Client: How does a small helical protein cover a long, greasy site while accommodating the charges around its rim? My target is a tail assembly chaperone: MTTPKRFSFLRRKKVKLDGTEVELEGYRVVDSEYVIPLIEKRNEALEIATAYQEFIGRLESGEGVSEDDAKKIKELKDRIDKLTVEVSRISYPLAQRGLKRALYRDTKEYKEAEAQGTLTEYIDSLPDVELAPYMVTEIVNIMLELGNPDIIGVSTDELDPRGTENTEKKSGTRRRSGSPSKGGSTSSA

The starting minibinder is: DYAFVARYARRNLGRRPAAFPPYYLIQVLRFLIDHFFSTDRRTRRDQRVLLRFLRAYLRARRR

Here is the predicted structure of the unmutated complex.
């Protein structure tokens, strides 16, 4: 007995990459092997950002730039340059998966691999698409946004008309016992 | 190249940046650090915008 309707939890977004429209999806569970290290690299970037902010705070206090300060800024530059390379290395295979899934989604081979539970192996077997560095960045950022409900727009508010379809179903059941966050949302934080 | 990052940050300055993608955070830092000694007026303006964004992001992250 087959499922009566197709069911997908992955959010999608149509984007233009170098003049070509593609429909990207959020990252999948199997993509965690790249997403988790990218989040760790974001944490390293946050450490660099914190150090930079403290450094600038001292300079804004009227302290002049010393030789130690010049050494410090060079150290921060070396750290951020290394991090950039590391992030690029992790991002490339993730972007390739996202783009390949979008480009092949409507093909018979893709649908067969998906039905067999071998989609990731199939996608990874395809030749890489040549991408400029900015395209890698854009693809990964969209995949992260779509796959992480906490990034931007997990609409804690459920306001988007696009979410109305799901919201309508939940609103229908939630109208009486809906989100009873009467006291919990008085202050934004 | 970095002008894109500054415009992006300006558009998003009032939003909660808790999950800011790593590329944009890194590019903000690269701009600030690479141009640390710049005296160009337009560069200094962009630096002020990006530093304000960075500070807001760090405050949101600490919660």
């Amino acid at each position: 007995m087959t499922t009566p309707k197709r069911f997908s939890f992955l959010r999608r977004k149509k984007v233009k990459l170098d003049g070509t429209e593609v429909e990207l999806e959020g990252y999948r569970v199997v993509d965690s092997e790249y997403v988790i290290p990218l989040i760790e690299k974001r944490n390293e970037a946050l450490e660099i950002a914190t150090a930079y902010q403290e450094f600038i705070g001292r300079l804004e206090s009227g302290e002049g730039v010393s030789e130690d300060d010049a050494k410090k800024i060079k150290e921060l530059k070396d750290r951020i340059d290394k991090l950039t390379v590391e992030v690029s290395r992790i991002s490339y295979p993730l972007a390739q998966r996202g783009l390949k899934r979008a480009l092949y989604r409507d093909t018979k081979e893709y649908k067969e691999a998906e039905a067999q539970g071998t989609l990731t192996e199939y996608i990874d077997s395809l030749p890489d698409v040549e991408l400029a560095p900015y395209m890698v960045t854009e693809i990964v950022n969209i995949m992260l946004e779509l796959g992480n409900p906490d990034i931007i727009g997990v609409s804690t508010d459920e306001l988007d008309p696009r979410g109305t379809e799901n919201t309508e179903k939940k609103s229908g059941t939630r109208r009486r016992s809906g989100s009873p966050s009467k006291g919990g949302s008085t202050s934004s934080a | 190249d970095y002008a894109f990052v500054a415009r992006y940050a300006r558009r998003n300055l009032g939003r909660r940046p808790a999950a800011f993608p790593p590329y944009y955070l890194i590019q903000v830092l690269r701009f600030l650090i690479d141009h640390f000694f710049s005296t160009d007026r337009r560069t200094r303006r962009d630096q002020r915008v990006l530093l304000r964004f960075l500070r807001a992001y760090l405050r949101a992250r600490r919660r």

Consultant: It has to match both shape and polarity. All structures and binding outcomes here are computed predictions, not measurements. Each trial changes the baseline, meaning the best binder so far.

Client: Does Leu29→Gln/Leu54→Val/Leu58→Tyr sacrifice binding strength?

Consultant: Yes, a large loss is predicted. All three leucines touch target Ala49, and Leu29 also meets target Ala45, Ile48 and Ile80. Polar glutamine plausibly suits that oily patch poorly, but the variant cannot be placed reliably, so the cause is uncertain.

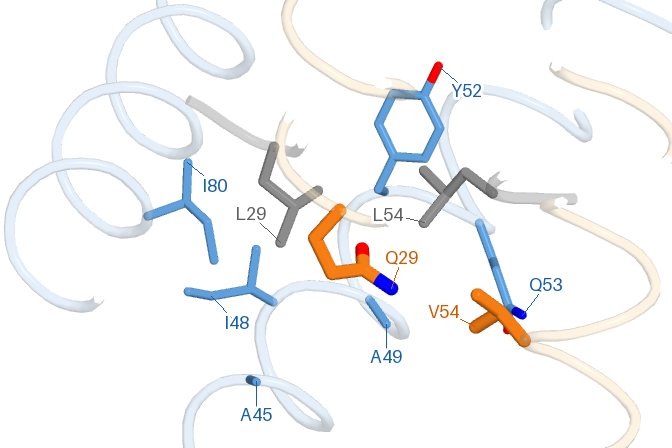
Leu29→Gln/Leu54→Val near target Ala45, Ala49 and Ile80, with old side chains gray, new ones orange and target residues blue. The close-ups each come from a single predicted structure, whose polar contacts are dashed; the text follows the consensus of the predictions, so the two can differ.

Client: What would you expect Arg16→Pro/Arg62→Leu to do to binding?

Consultant: No real difference is predicted, so the baseline stays. Neither residue at binder position 16 makes a lasting contact, and position 62 gives up only a graze with target Thr50.

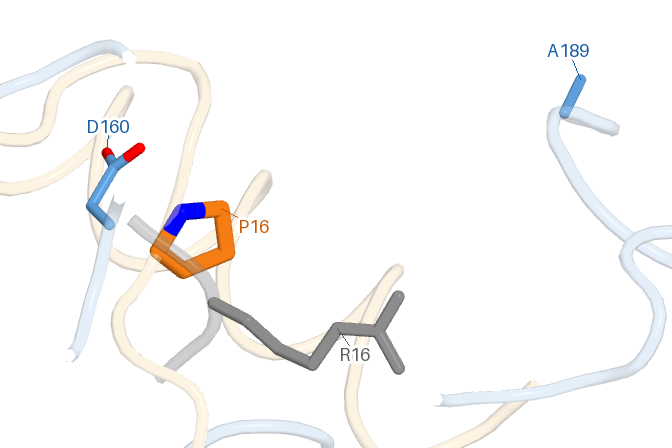
Arg16→Pro with target Asp160 and Ala189.

Client: Would one anticipate Tyr23→Gly/Leu29→Val/Phe37→Pro binding less well than the baseline?

Consultant: Yes, weaker binding is predicted. Glycine loses tyrosine's broad packing and its hydrogen bond to target Ser91, valine no longer reaches target Ala45, and proline leaves target Ile73. Any of these losses could matter.

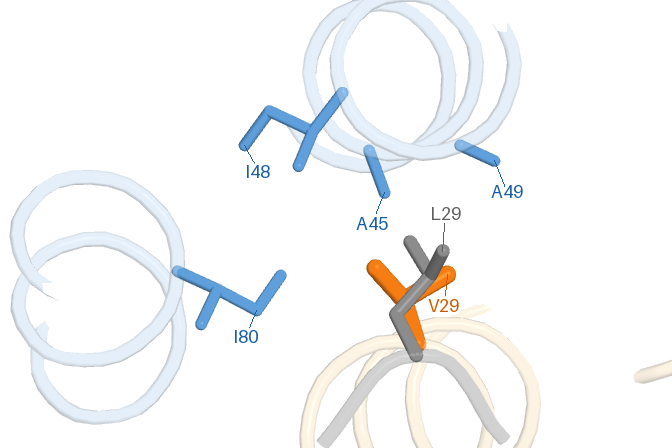
Leu29→Val among target Ala45, Ile48, Ala49 and Ile80.

Client: If Asp34→Glu/Leu54→Ile were made, would binding suffer?

Consultant: No, it is expected to hold steady, and the baseline stays. Glutamate loses the salt bridge to target Lys77 and remains near negatively charged target Asp81, while isoleucine only brushes target Ala49. The bridge may be dispensable, or new packing elsewhere may compensate.

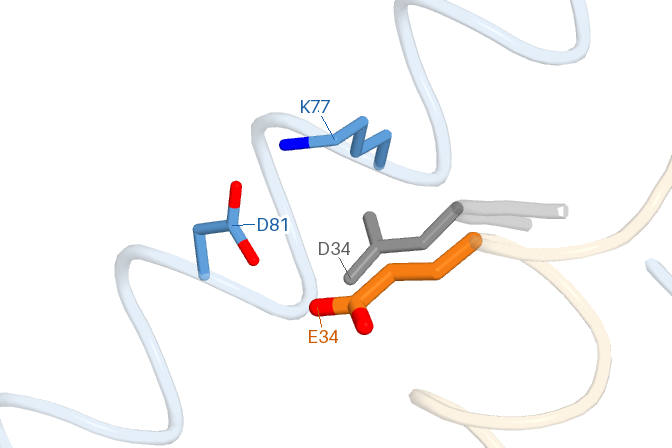
Asp34→Glu beside target Lys77 and Asp81.

Client: Would you expect Pro21→His/Ile26→Trp to loosen the binder's hold?

Consultant: Yes, a looser hold is predicted. Histidine adds hydrogen bonds to target Asn141 and Glu145, but tryptophan trades target Ile80 for Lys41, Arg42 and Ala45. The binder shifts, perhaps to accommodate the bulky ring.

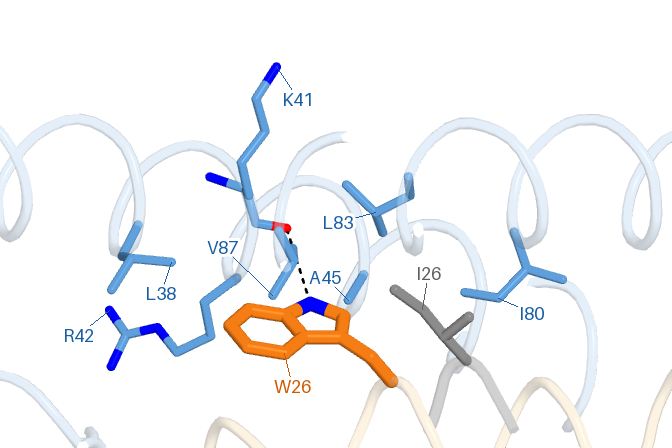
Ile26→Trp among target Lys41, Arg42, Ile80, Leu83 and Val87.

Client: Does Leu32→Asp/Ile33→Tyr sacrifice binding strength?

Consultant: Yes, predicted strength falls steeply. Both original residues rest on target Tyr52, with Ile33 also reaching target Ile73, Leu76 and Lys77. No dependable arrangement emerges for the variant; burying a charge or crowding this patch could each be responsible.

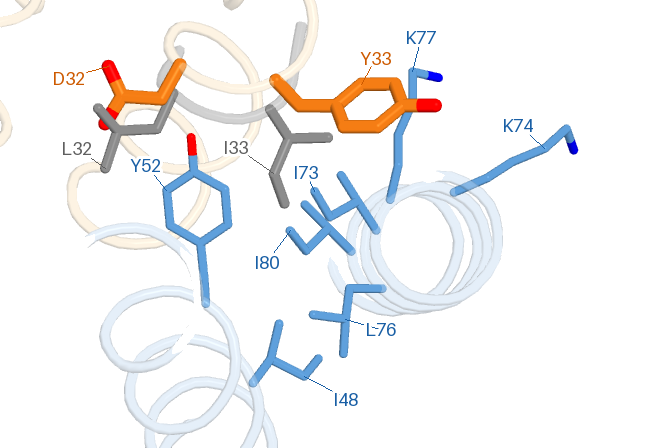
Leu32→Asp/Ile33→Tyr near target Tyr52, Ile73, Leu76 and Lys77.

Client: What should Phe36→Ile/Leu54→Ile/Leu58→Ala do to binding, if anything?

Consultant: The changes are predicted to weaken it. Binder position 36 exchanges target Leu59 for Tyr52, and alanine abandons leucine's packing against target Ala49 and Gln53. Since Leu54→Ile appears in an earlier neutral trial, the other two changes are likelier causes.

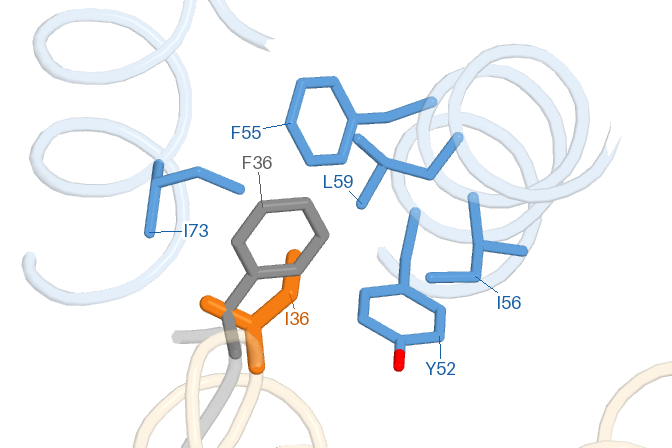
Phe36→Ile near target Tyr52, Phe55 and Leu59, with the old binder overlaid on the new pose.

Client: Would one anticipate Arg30→Met/Leu54→Phe binding less well than the baseline?

Consultant: Yes, far weaker binding is predicted. Arginine lies against target Ile80 and Thr84, and leucine against target Ala49. A ring may be too large there, but with no trustworthy placement of the variant, that is conjecture.

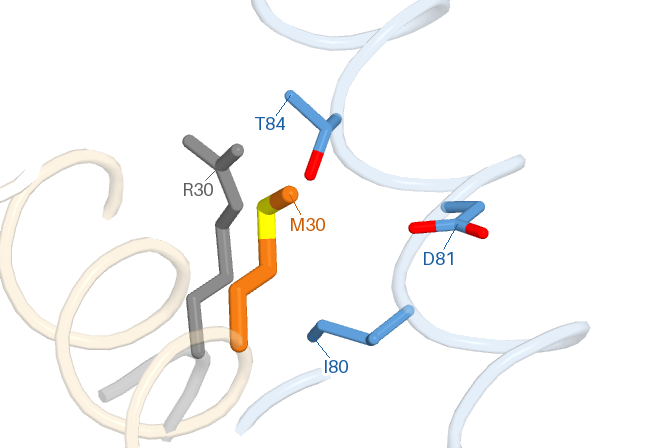
Arg30→Met beside target Ile80, Asp81 and Thr84.

Client: If Leu29→Val/Arg61→Leu were made, would binding suffer?

Consultant: Yes, it is predicted to suffer. Binder Leu61 keeps touching target Leu46 and removes a like charge near target Arg42, yet valine loses target Ala45 and Ile48. Both trials containing Leu29→Val fare worse, suggesting that leucine's reach matters, though neither isolates it.

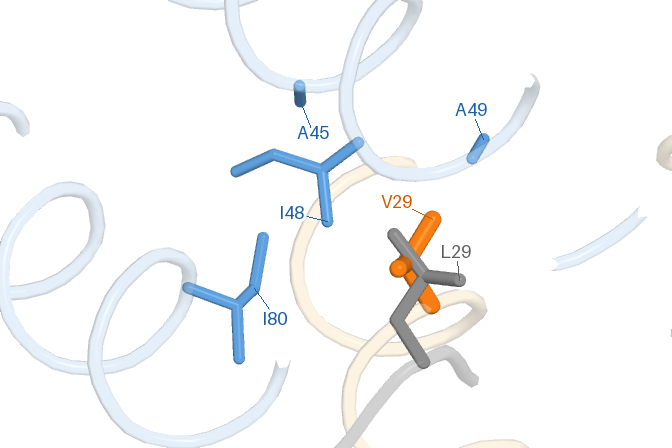
Leu29→Val facing target Ala45, Ile48, Ala49 and Ile80.

Client: Would you expect Ile26→Phe/Phe36→Leu/Arg62→His to loosen the hold?

Consultant: Yes, the modelled hold loosens. Binder Phe26 keeps isoleucine's partners but extends to target Lys41 and Arg42, as tryptophan does. Binder Leu36 gains target Tyr52 but loses Ile56 and Leu59, and histidine has no lasting partner. Extra bulk at 26 or shorter reach at 36 could explain it.

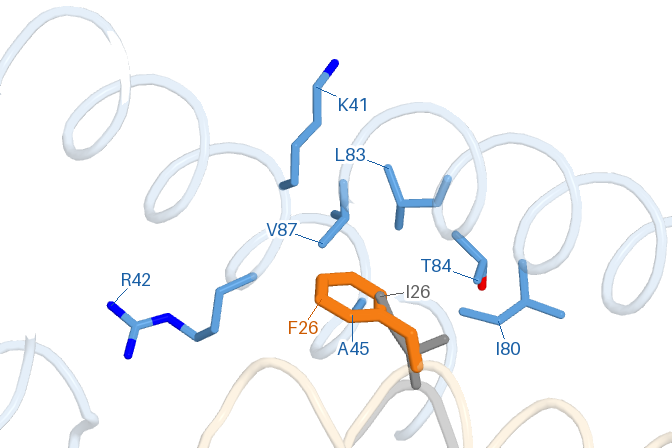
Ile26→Phe among target Lys41, Arg42, Ile80 and Val87.

Client: Does Tyr24→Met/Leu32→Met/Arg63→Tyr sacrifice binding strength?

Consultant: Yes, predicted strength drops. Binder position 24 loses a faint touch on target Asn141, position 32 still meets target Tyr52, and position 63 stays unengaged. The binder shifts, but these contacts offer no clear explanation.

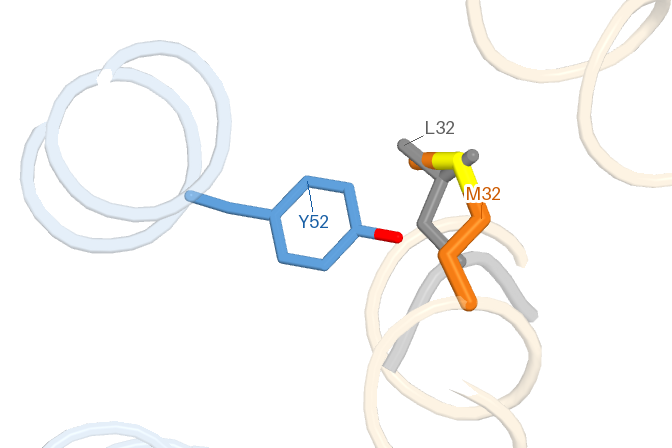
Leu32→Met against target Tyr52.

Client: What would you expect from Phe37→Val/Tyr57→Phe?

Consultant: Binding is predicted to weaken. Valine falls short of target Ile73, whereas binder position 57 keeps its packing on target Leu46 without the hydroxyl. The missing ring at 37 is the more visible loss, although the hydroxyl could also count.

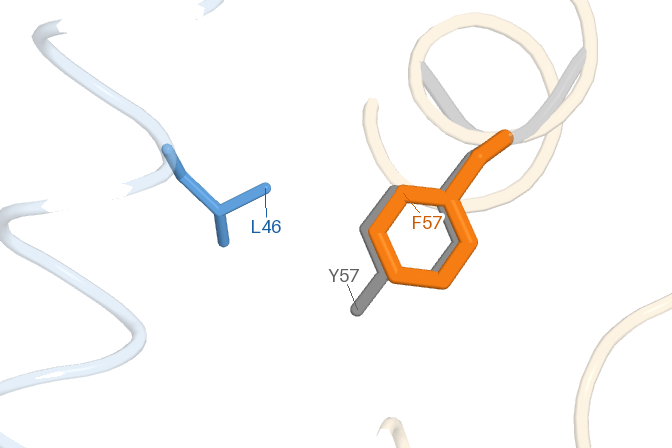
Tyr57→Phe beside target Leu46, with the old binder overlaid on the new pose.

Client: Would one anticipate Tyr23→Leu/Asp34→Gln/Arg55→His binding less well?

Consultant: No, comparable binding is anticipated, and the baseline stays. Leucine retains tyrosine's packing on target Val87, Val140 and Asn141. The salt bridges to target Lys77 and Glu60 disappear, while histidine hydrogen-bonds to target Gln53. Neither bridge seems essential.

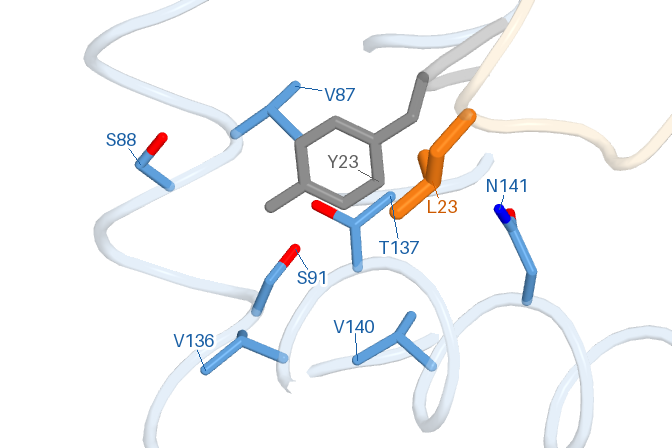
Tyr23→Leu among target Val87, Ser91, Val140 and Asn141.

Client: If Pro17→Arg/Tyr23→Asn were made, would binding suffer?

Consultant: No, predicted binding improves, and both changes enter the baseline. Where proline has no steady partner, arginine forms a salt bridge with target Asp150. Of tyrosine's contacts, asparagine keeps only target Thr137, and the binder resettles. The new charge pair may drive the gain, but the smaller residue could also allow better seating.

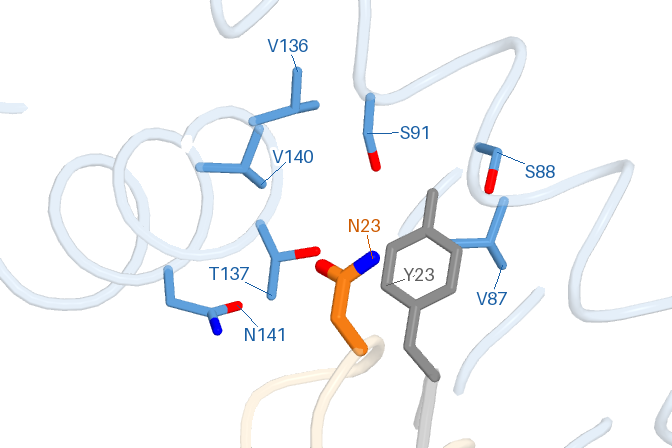
Tyr23→Asn near target Ser91, Thr137 and Asn141.

Client: Would you expect Tyr24→His/Ile33→Trp to loosen this new baseline's hold?

Consultant: Yes, a much looser hold is predicted. Histidine hydrogen-bonds to target Asn141 but loses tyrosine's packing and its bond to target Glu138. Tryptophan leaves target Lys77 for Ile73 and Ile80, while binder Ile26 loses target Ile80. The large ring may be levering the helix out of position.

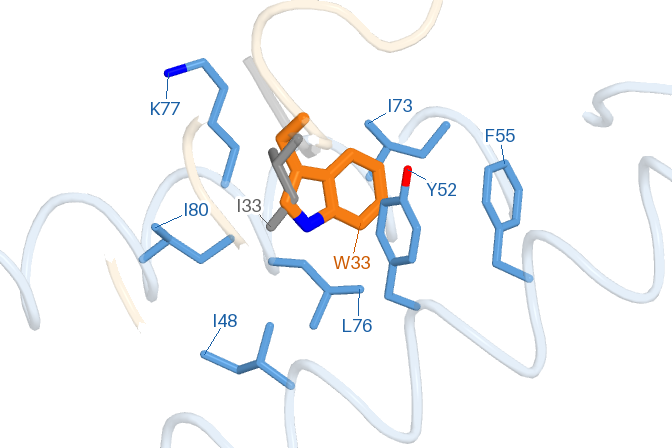
Ile33→Trp among target Tyr52, Ile73, Leu76 and Ile80.

Client: Does Leu54→Trp/Ala56→Phe sacrifice binding strength?

Consultant: Yes, the computed loss is large. Tryptophan adds target Leu46 to the Ala49 contact, and phenylalanine presses on target Leu159 and Thr164. Meanwhile binder Leu25 loses target Ala45, and binder Arg61 loses target Val154. The added bulk seems to disturb existing packing.

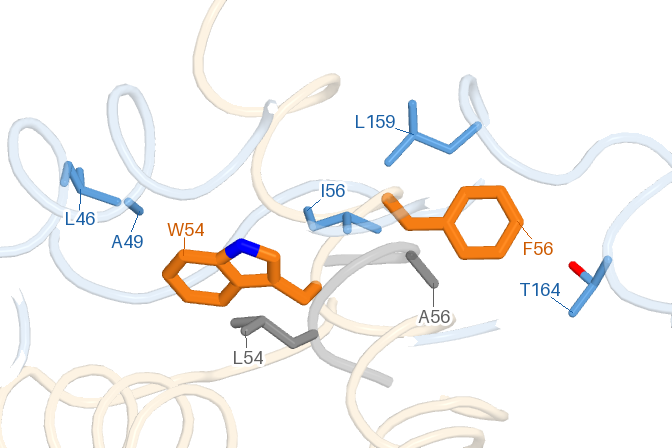
Leu54→Trp/Ala56→Phe with target Leu46, Ala49, Leu159 and Thr164.

Client: What should Ile33→Leu/Asp34→Leu/Arg61→Asn do to binding?

Consultant: It is expected to weaken. Binder Leu33 adds target Ile73 and Ile80, but position 34 swaps its salt bridge to target Lys77 for simple packing, and asparagine loses target Leu46 and Val154. Earlier trials tolerate losing that bridge, so lost packing at 61 or altered shape at 33 seems likelier.

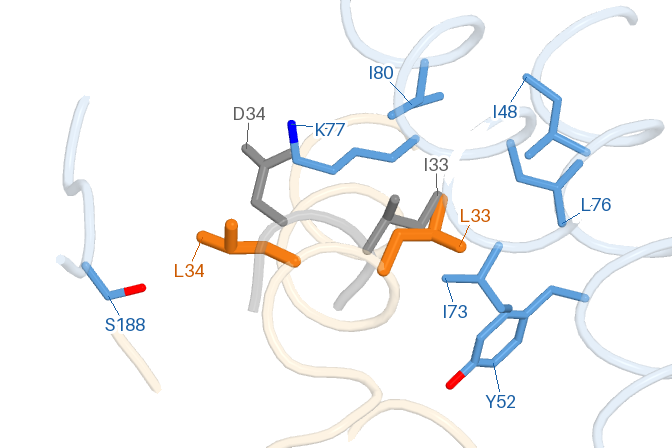
Ile33→Leu/Asp34→Leu near target Tyr52, Ile73, Lys77 and Ile80.

Client: Would one anticipate Phe4→Trp/Phe20→Leu/Pro21→Gly binding less well than the baseline?

Consultant: No, one would anticipate better binding, and all three changes are kept. Binder position 4, previously unengaged, now rests on target Tyr134 and Thr137. Where Phe20 only grazes target Arg42, leucine's backbone hydrogen-bonds to it and to the backbone of target Ile152. Glycine replaces proline's packing on target Asn141 with a backbone hydrogen bond. A more flexible loop may permit these bonds, though no change can be credited alone.

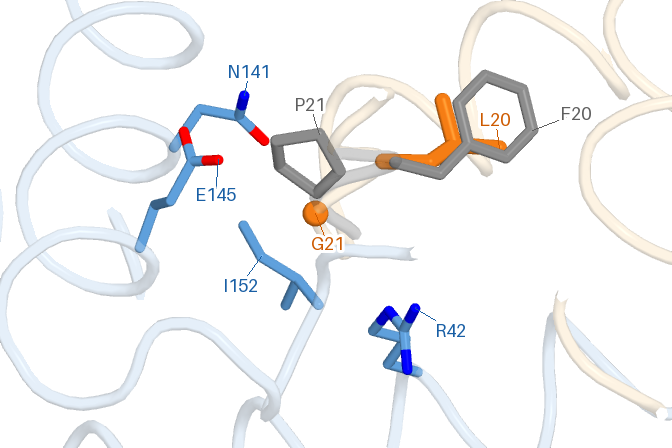
Phe20→Leu/Pro21→Gly with target Arg42, Asn141, Glu145 and Ile152.

Client: Which design is best overall?

Consultant: The one carrying Phe4→Trp/Pro17→Arg/Phe20→Leu/Pro21→Gly/Tyr23→Asn. It is predicted to bind far better than the start, with a confidently modelled interface: DYAWVARYARRNLGRRRAALGPNYLIQVLRFLIDHFFSTDRRTRRDQRVLLRFLRAYLRARRR

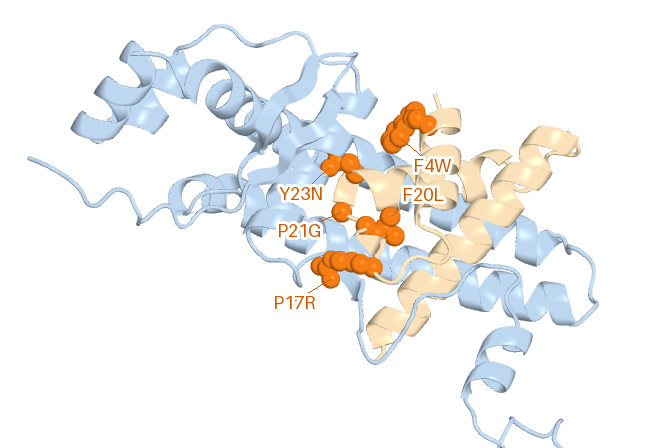
The final complex, with the target pale blue, the binder pale orange and side chains that differ from the start as orange spheres.

Client: What does this target want from a binder?

Consultant: The predictions favor a closely fitted hydrophobic core. Medium aliphatic side chains, binder Leu25, Ile26, Leu29, Leu32 and Ile33, cover the target helices around Ala45, Tyr52 and Ile80. Binder Leu54 and Leu58 close over target Ala49, and the rings of binder Phe36 and Phe37 cover one end, near target Leu59 and Val65.

At the other end, they favor an aromatic Trp4 and polar pairing. In the final model, binder Arg17 pairs with target Glu145, binder Asn23 hydrogen-bonds to target Ser91, and the backbone at binder positions 16, 18 and 20, just before flexible Gly21, pairs with target Thr156, Val154 and Ile152.

They disfavor variants with aromatic bulk at binder positions 26, 33 or 54, polar residues at 29 or 32, or smaller side chains at 29, 36, 37 or 58. Because the changes come in groups, these preferences are inferences, but together they suggest preserving the core's fit and adding contacts at its edge.